# Substitutions in a minibinder against an Oxalobacteraceae MarR-type protein

The binder covered a mostly helical surface of the HTH marR-type domain-containing protein from Oxalobacteraceae, where nonpolar patches lay among charged side chains and exposed backbone. The binder itself had 74 residues in three helices.

Target sequence: MGERYLKSVRLLAECMQGFERVSGDAVRQNGLTHAQFDIIATLGNTTGMSYKELGERTLITKGTLTGVIERLEQKGLVLRERSCDDKRSFFVRLTPAGDQVFCDVFPKVIARGKELFTAYSDADFAALEDALGLLRARIRGNDDGDSPTPSPFHLKETP

Starting binder: MLTEEERKKLERKERKKKLKRLVREYGNTDNEERKIIALYQIEGVYGQIEDEEELKDAVLELLEAFAEVAEENQ

Modelled complex:
Amino acid sequence: MGERYLKSVRLLAECMQGFERVSGDAVRQNGLTHAQFDIIATLGNTTGMSYKELGERTLITKGTLTGVIERLEQKGLVLRERSCDDKRSFFVRLTPAGDQVFCDVFPKVIARGKELFTAYSDADFAALEDALGLLRARIRGNDDGDSPTPSPFHLKETP
Amino acid sequence: MLTEEERKKLERKERKKKLKRLVREYGNTDNEERKIIALYQIEGVYGQIEDEEELKDAVLELLEAFAEVAEENQ
């Protein structure tokens, strides 16, 4: 069956994908992609951001970011203002409609996350936190950055 | 011009850097709204990965990021 720890890593991976599916379903049910809501939420309760700031604050790739923002502008949810100094440089902010979408959808994302844990007692949370905390401590204790020794999970970098 | 393997390596390096930045924001902000948004953004990584080995690597990267940020805050 391979290395014993791989089952645990697989379960963590499946949980992360499950969390994405749960929160993403709430977003998709409101006519948005995960990336579109990523931008809306990042801009929520702000006066706007440059493309550089958005690229730094989201996990949306550089090649995709412009297209996502253009789609949001087509939907009337964001405005783009071109910088006078660099025509590739944009400042992006939510429209009133975009702000309303953030206010409508974000509570649904929160609610879906809470639903996952409705049956959890304090003891259930404590047990999960203890197990994850021990794992985190092992990973921290074996990874000092410049060590020639790989992490305990043999994370590999190709040449 | 990058090969497919070189492009994947650069993408993983950028993901690891962005994951650490998001984990740091999660840990450092007092705003619950921003914490939840950071978690939403992190979750998005895992919906995009179909390869099982890459998925395992991304999970280990996240755990490593949490450990590193926890040490920074001591």
């Amino acid at each position: 069956m391979g290395e014993r720890y791989l089952k645990s890593v697989r379960l963590l991976a499946e949980c992360m994908q499950g969390f994405e599916r749960v929160s993403g379903d709430a977003v998709r049910q409101n006519g948005l992609t995960h990336a579109q809501f990523d931008i809306i939420a990042t801009l929520g309760n702000t006066t706007g951001m440059s493309y550089k700031e958005l690229g730094e604050r989201t996990l949306i790739t550089k090649g995709t970011l412009t297209g996502v923002i253009e789609r949001l502008e087509q939907k009337g949810l964001v405005l783009r203002e071109r910088s006078c100094d660099d025509k590739r440089s944009f400042f992006v902010r939510l429209t009133p409609a975009g702000d309303q979408v953030f206010c409508d959808v974000f509570p649904k994302v929160i609610a879906r996350g809470k639903e996952l844990f409705t049956a959890y007692s304090d003891a259930d949370f404590a047990a999960l936190e203890d197990a994850l905390g021990l794992l985190r401590a092992r990973i921290r204790g074996n990874d000092d950055g410049d060590s020639p020794t790989p992490s305990p999970f043999h994370l590999k970098e190709t040449p | 011009m990058l090969t497919e393997e070189e492009r994947k390596k650069l993408e993983r390096k950028e993901r690891k850097k962005k994951l650490k930045r998001l984990v740091r924001e999660y840990g450092n902000t007092d705003n619950e709204e921003r914490k939840i948004i950071a978690l939403y953004q992190i979750e998005g990584v895992y919906g995009q990965i179909e390869d099982e080995e890459e998925l395992k690597d991304a999970v280990l990267e996240l755990l490593e990021a949490f450990a590193e940020v926890a040490e920074e805050n001591q």

All structures and outcomes here were computed predictions, and none was tested experimentally. Each variant was compared with the parent, the best design up to that point. Residues belong to the binder unless marked as the target's.

## p.Glu43Phe/p.Tyr46Phe/p.Lys56Ile

In helix 2, Glu43 lay against target Phe19 and Glu20 and hydrogen-bonded to target Ser23, while Tyr46 met target Met16 and Gln17. Lys56, in helix 3, touched target Val9. Predicted binding increased, and this variant became the parent.

Phe43 gave up the hydrogen bond but reached target Met16, Phe46 kept tyrosine's contacts, and Ile56 only grazed the target. Better nonpolar cover of the methionine may have helped, though no substitution was isolated.

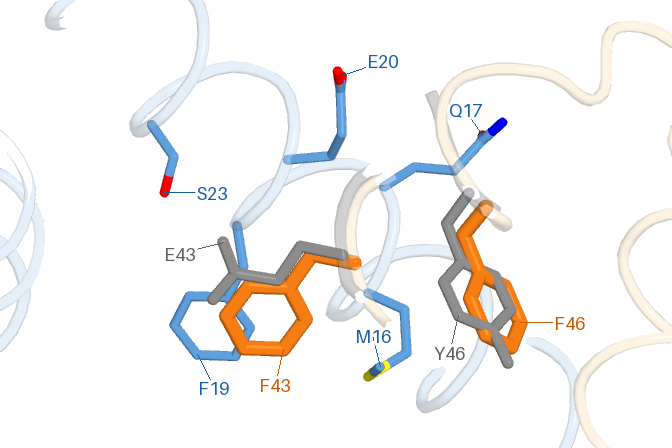
p.Glu43Phe/p.Tyr46Phe, with old side chains gray, new ones orange, and target Met16, Gln17, Phe19, Glu20 and Ser23 blue. Dashes in these pictures mark polar contacts in a single prediction; the text follows the consensus of the predictions, so the two can differ.

## p.Ile36Leu/p.Leu55Thr/p.Leu60Trp

Ile36, in helix 2, rested on target Phe106 and Ile110. In helix 3, Leu55 met target Ala13 and Gln17, and Leu60 met target Val9. These substitutions were predicted to compromise binding and were dropped.

Leu36 and Thr55 kept the same partners. Trp60 added target Tyr5, but Ala67 and Ala70 lost target Ile139 and Arg140, suggesting that helix 3 sat less well.

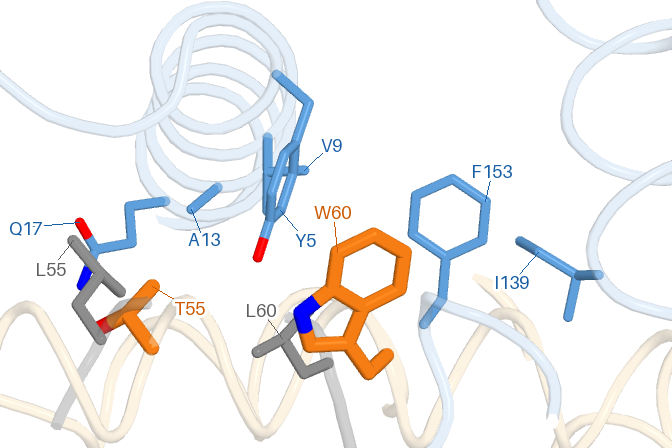
p.Leu55Thr/p.Leu60Trp with target Tyr5, Val9, Ala13 and Gln17.

## p.Arg7Lys/p.Lys35Arg/p.Tyr40Phe

Arg7 and Lys35 had no lasting target contacts. Tyr40, in helix 2, touched target Ser23, Phe37 and Val109 and hydrogen-bonded to target His34. The predicted outcome was essentially no change in affinity, so the parent stayed.

Lys7 and Arg35 remained uninvolved. Phe40 lost the hydrogen bond but added packing against target Val27 and His34, suggesting that the ring mattered more than its hydroxyl.

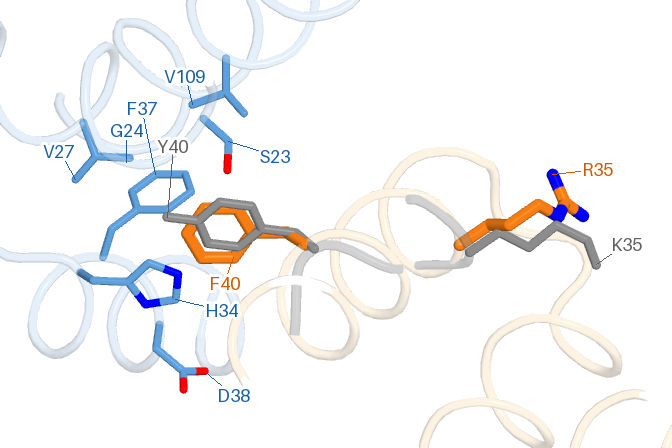
p.Lys35Arg/p.Tyr40Phe with target Ser23, Val27, His34, Phe37 and Val109.

## p.Ile49Val

Ile49, in the loop before helix 3, hydrogen-bonded through its backbone to target Gln17. Modelling classed the variant as affinity-neutral, and it was not kept. Valine preserved that bond, which probably did not depend on the missing methyl group.

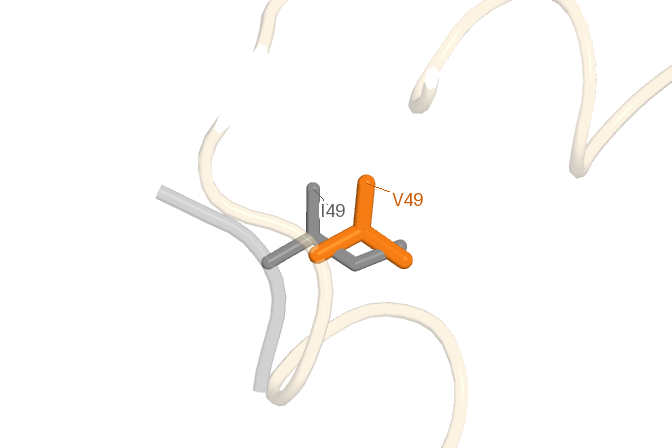
p.Ile49Val, with no target residue near enough to draw.

## p.Tyr40Ile/p.Phe43Leu/p.Ala67Tyr

Tyr40 sat among target Ser23, His34, Phe37 and Val109, Phe43 covered target Met16, Phe19 and Glu20, and Ala67 met target Ile139. Predicted binding appeared greatly diminished, and the parent was retained.

Ile40 only skimmed the surface and Leu43 lost target Glu20, while Tyr67 added target Arg136 and Arg140. The aliphatic replacements probably could not fill the space left by the rings.

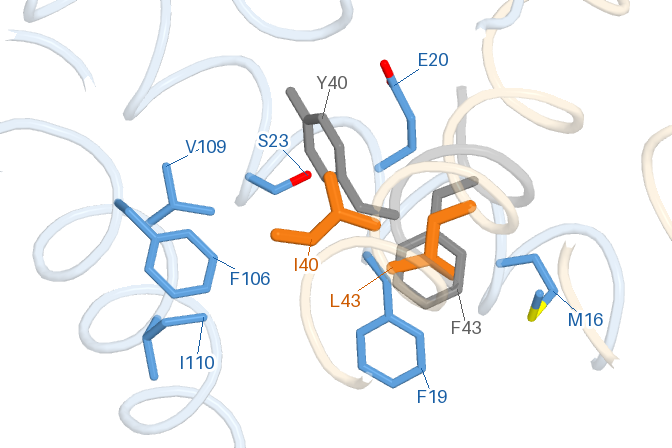
p.Tyr40Ile/p.Phe43Leu with target Met16, Phe19, Glu20, Ser23 and Val109.

## p.Ile36Gly/p.Phe46Tyr/p.Gly47Ser

Along helix 2, Ile36 touched target Phe106 and Ile110, Phe46 met target Met16 and Gln17, and Gly47 grazed target Glu20. Computed binding decreased sharply, and the variant was discarded.

Gly36 kept little contact, Tyr46 retained the ring's partners, and Ser47 pressed against target Glu20. Lost packing and added hydroxyls might both have been costly, but their effects could not be separated.

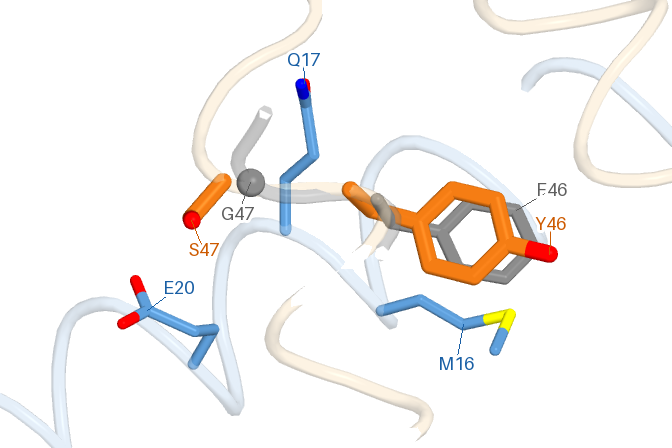
p.Phe46Tyr/p.Gly47Ser with target Met16, Gln17 and Glu20.

## p.Glu52Tyr

Glu52, early in helix 3, formed a salt bridge with target Arg10. By prediction, this substitution would severely compromise binding, so glutamate stayed.

Tyr52 lay against target Arg10 and Glu14 but could not pair charges. Losing the salt bridge was the likeliest cause, although Gln41 and Leu60 also lost contacts.

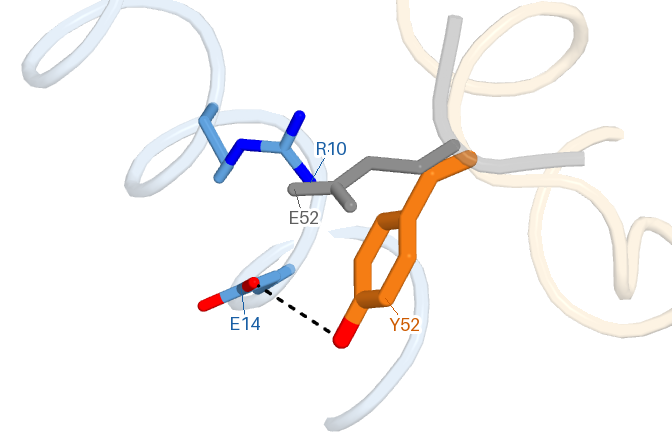
p.Glu52Tyr with target Arg10 and Glu14.

## p.Leu62Met

Leu62, in helix 3, only brushed target Met16. The predicted outcome was a gain of affinity, making this variant the parent.

Met62 settled against target Met16, and Leu60 picked up target Phe153. The longer, flexible side chain probably reached a surface that branched leucine could not.

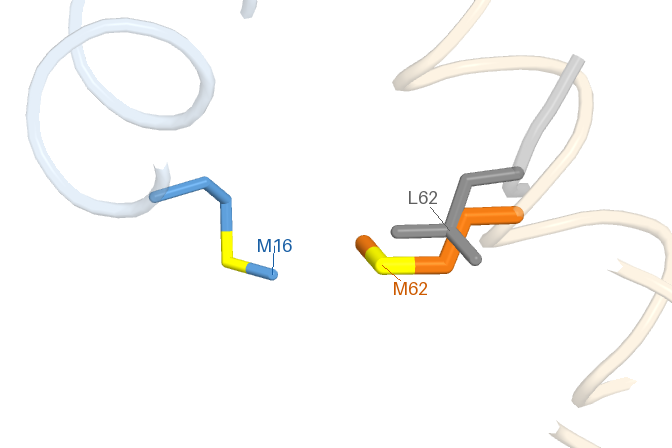
p.Leu62Met with target Met16.

## p.Phe43Glu/p.Phe46Leu/p.Ala70Glu

Phe43 and Phe46 both covered target Met16, and Ala70 touched target Arg140. The variant was computed to be strongly affinity-reducing and was dropped.

No reliable binding arrangement emerged, so new contacts could not be read. Removing both rings and returning an acid near target Glu20 may have undermined the interface.

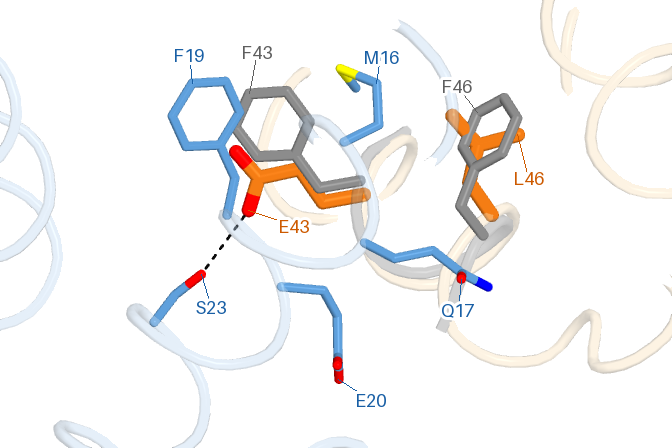
p.Phe43Glu/p.Phe46Leu with target Met16, Gln17, Phe19 and Glu20.

## p.Ile36Ala

Ile36 spanned target Phe106 and Ile110. With alanine there, modelled binding appeared diminished, and the parent stood.

Ala36 kept only target Phe106, while Tyr40 gained packing on target His34 and Phe37. The shorter reach may have mattered in this parent, without implying a general need for bulk there.

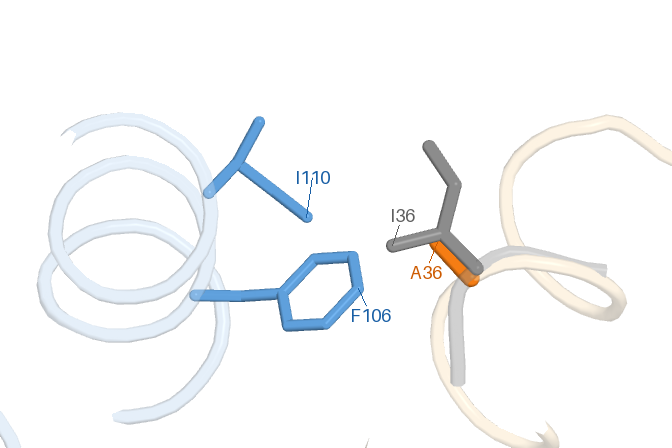
p.Ile36Ala with target Phe106 and Ile110.

## p.Lys9Gln/p.Lys18Phe/p.Arg34Met

In helix 1, Lys9 had no stable partner, while Lys18 hydrogen-bonded to the backbone of target Gly55 and Thr58. Arg34, in helix 2, did likewise with target Ala41, Thr42 and Gly44. Predicted binding decreased steeply, and the variant was set aside.

Phe18 lay along target Arg57, Thr58 and Leu59, and neither Gln9 nor Met34 engaged. Nonpolar packing apparently could not replace hydrogen bonds to exposed backbone.

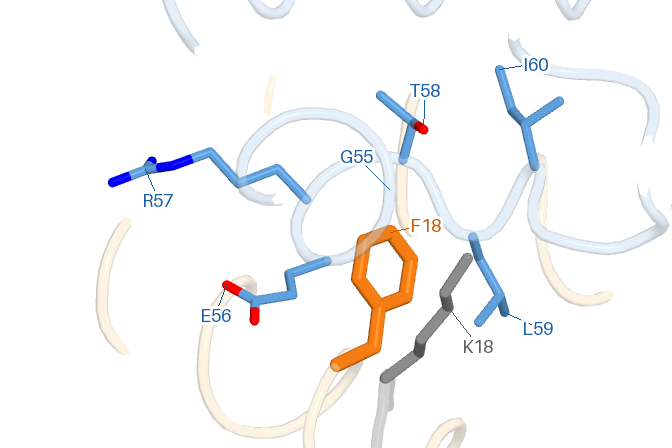
p.Lys18Phe with target Gly55 through Ile60.

## p.Ile36Lys/p.Ile37Lys/p.Asp57Glu

Ile36 and Ile37 together covered target Ala41, Phe102, Phe106 and Ile110, whereas Asp57 made no persistent contact. The substitutions were expected to compromise binding badly and were not kept.

Both lysines still met the patch, and Glu57 stayed free. Lys37 gained hydrogen bonds to the target backbone while Arg34 lost some. Placing charges against a nonpolar surface was probably costly.

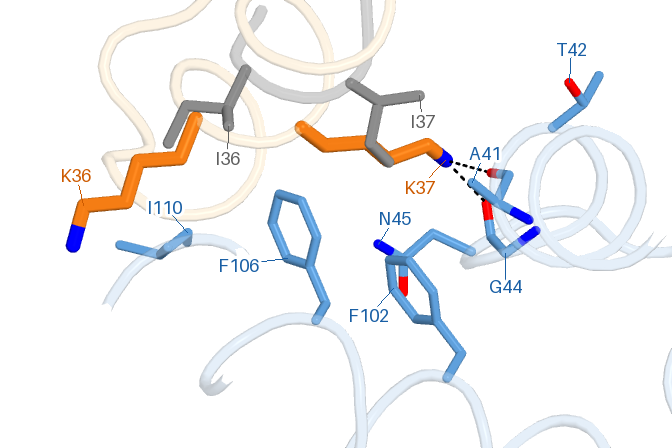
p.Ile36Lys/p.Ile37Lys with target Ala41, Gly44, Phe102, Phe106 and Ile110.

## p.Ile36Gly/p.Val59Ala/p.Glu64Lys

Ile36 touched target Phe106 and Ile110. In helix 3, Val59 met target Val9, Leu12 and Ala13, and Glu64 grazed target Ile139 and Phe153. A gain of affinity was predicted, and the variant became the parent.

Gly36 and Lys64 made only glancing contact, and Ala59 kept just target Ala13. Tyr40 gained target Val27 and hydrogen bonds to target His34, though Glu25 lost a salt bridge to target Arg57. Smaller side chains may have let the binder settle differently, but the contacts did not clearly explain the gain, given the earlier losses when position 36 was shortened.

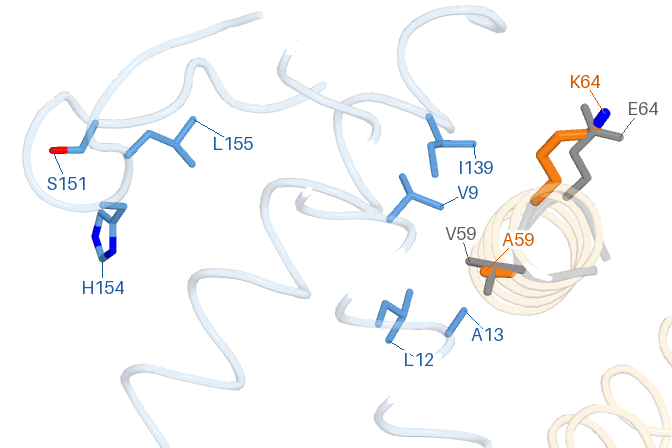
p.Val59Ala/p.Glu64Lys with target Val9, Leu12, Ala13 and Ile139.

## p.Gly44Asp

Gly44, in helix 2, lightly touched target Glu20, His34 and Leu59. Prediction classed this variant as strongly affinity-reducing, so glycine stayed.

Asp44 met target Leu59 but sat close to target Glu20 and Asp38, and Tyr40 lost contacts with target His34 and Asp38. Charge repulsion in a tight space was the likely cause.

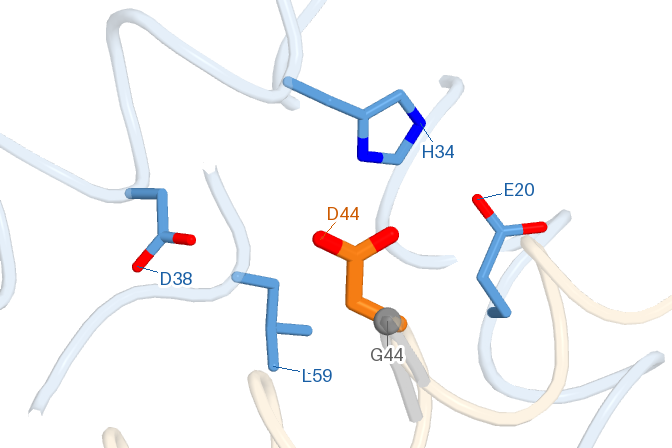
p.Gly44Asp with target Glu20, His34, Asp38 and Leu59.

## p.Arg21Ser/p.Tyr40Thr/p.Leu55Gln

Arg21, in helix 1, hydrogen-bonded to the backbone of target Glu56. Tyr40 filled the pocket around target His34, and Leu55 met target Ala13 and Gln17. Computed binding appeared much diminished, and the parent was retained.

Ser21 disengaged and Thr40 scarcely reached the target. Gln55 formed hydrogen bonds with target Arg10 and Gln17, which apparently could not offset those losses.

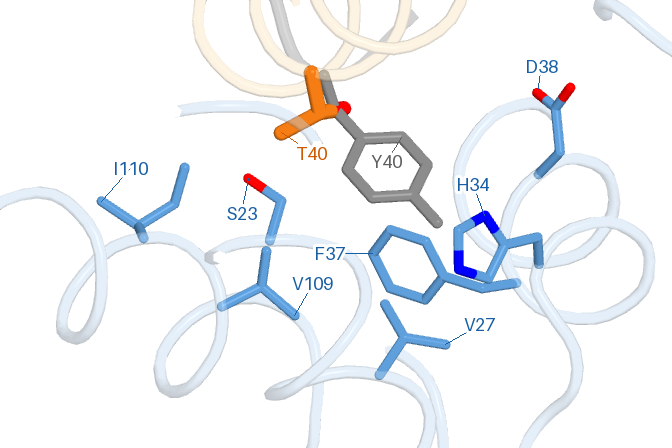
p.Tyr40Thr with target Ser23, Val27, His34, Phe37 and Asp38.

## p.Tyr40Thr/p.Phe46Met/p.Met62Val

Tyr40 contacted target Ser23, Val27, His34, Phe37 and Asp38, while Phe46 and Met62 shared target Met16. Predicted binding decreased greatly, and the variant was discarded.

The binder could not be placed with confidence. Disturbing the tyrosine pocket and the methionine patch together was a plausible reason.

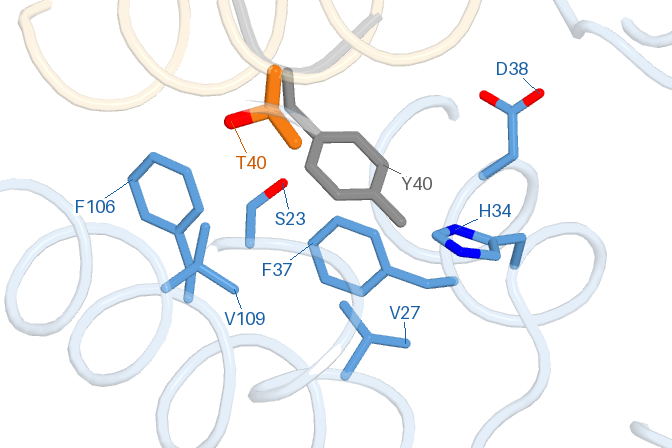
p.Tyr40Thr with target Val27, His34, Phe37, Asp38 and Phe106.

## The final design

The best design carried p.Ile36Gly/p.Glu43Phe/p.Tyr46Phe/p.Lys56Ile/p.Val59Ala/p.Leu62Met/p.Glu64Lys. It was predicted to bind far better than the starting binder, with a confidently modelled interface.

Final binder: MLTEEERKKLERKERKKKLKRLVREYGNTDNEERKGIALYQIFGVFGQIEDEEELIDAALEMLKAFAEVAEENQ

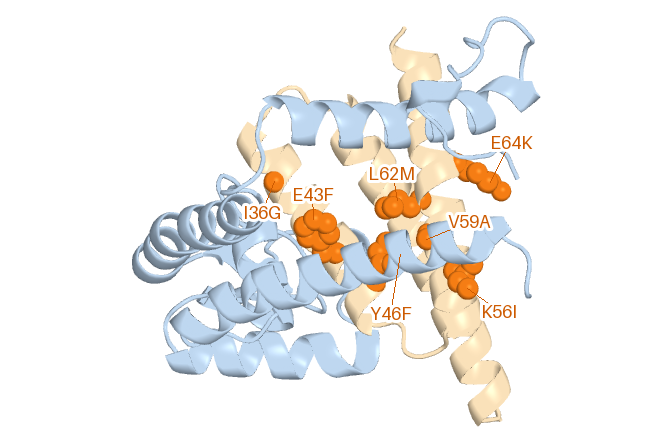
The final complex, with the target pale blue, the binder pale orange and side chains differing from the start as orange spheres.

## What the predictions favored

The predictions favored an aromatic ring at position 40, beside target His34 and Phe37, and a nonpolar cluster of Phe43, Phe46 and Met62 around target Met16. Ile37, Leu55 and Leu63 extended the nonpolar contact. The favored polar contacts were Glu52 paired with target Arg10, Gln41 bonded to target Asp38 and Thr42, and donors such as Lys18 and Arg21 facing the target backbone. Position 36 seemed to depend on context, while position 49 tolerated valine.

The changes to avoid were an acid in place of Gly44 and loss of the salt bridge at position 52. Combined substitutions also argued against removing the ring at 40, placing lysines at 36 and 37, and making positions 18 and 34 nonpolar.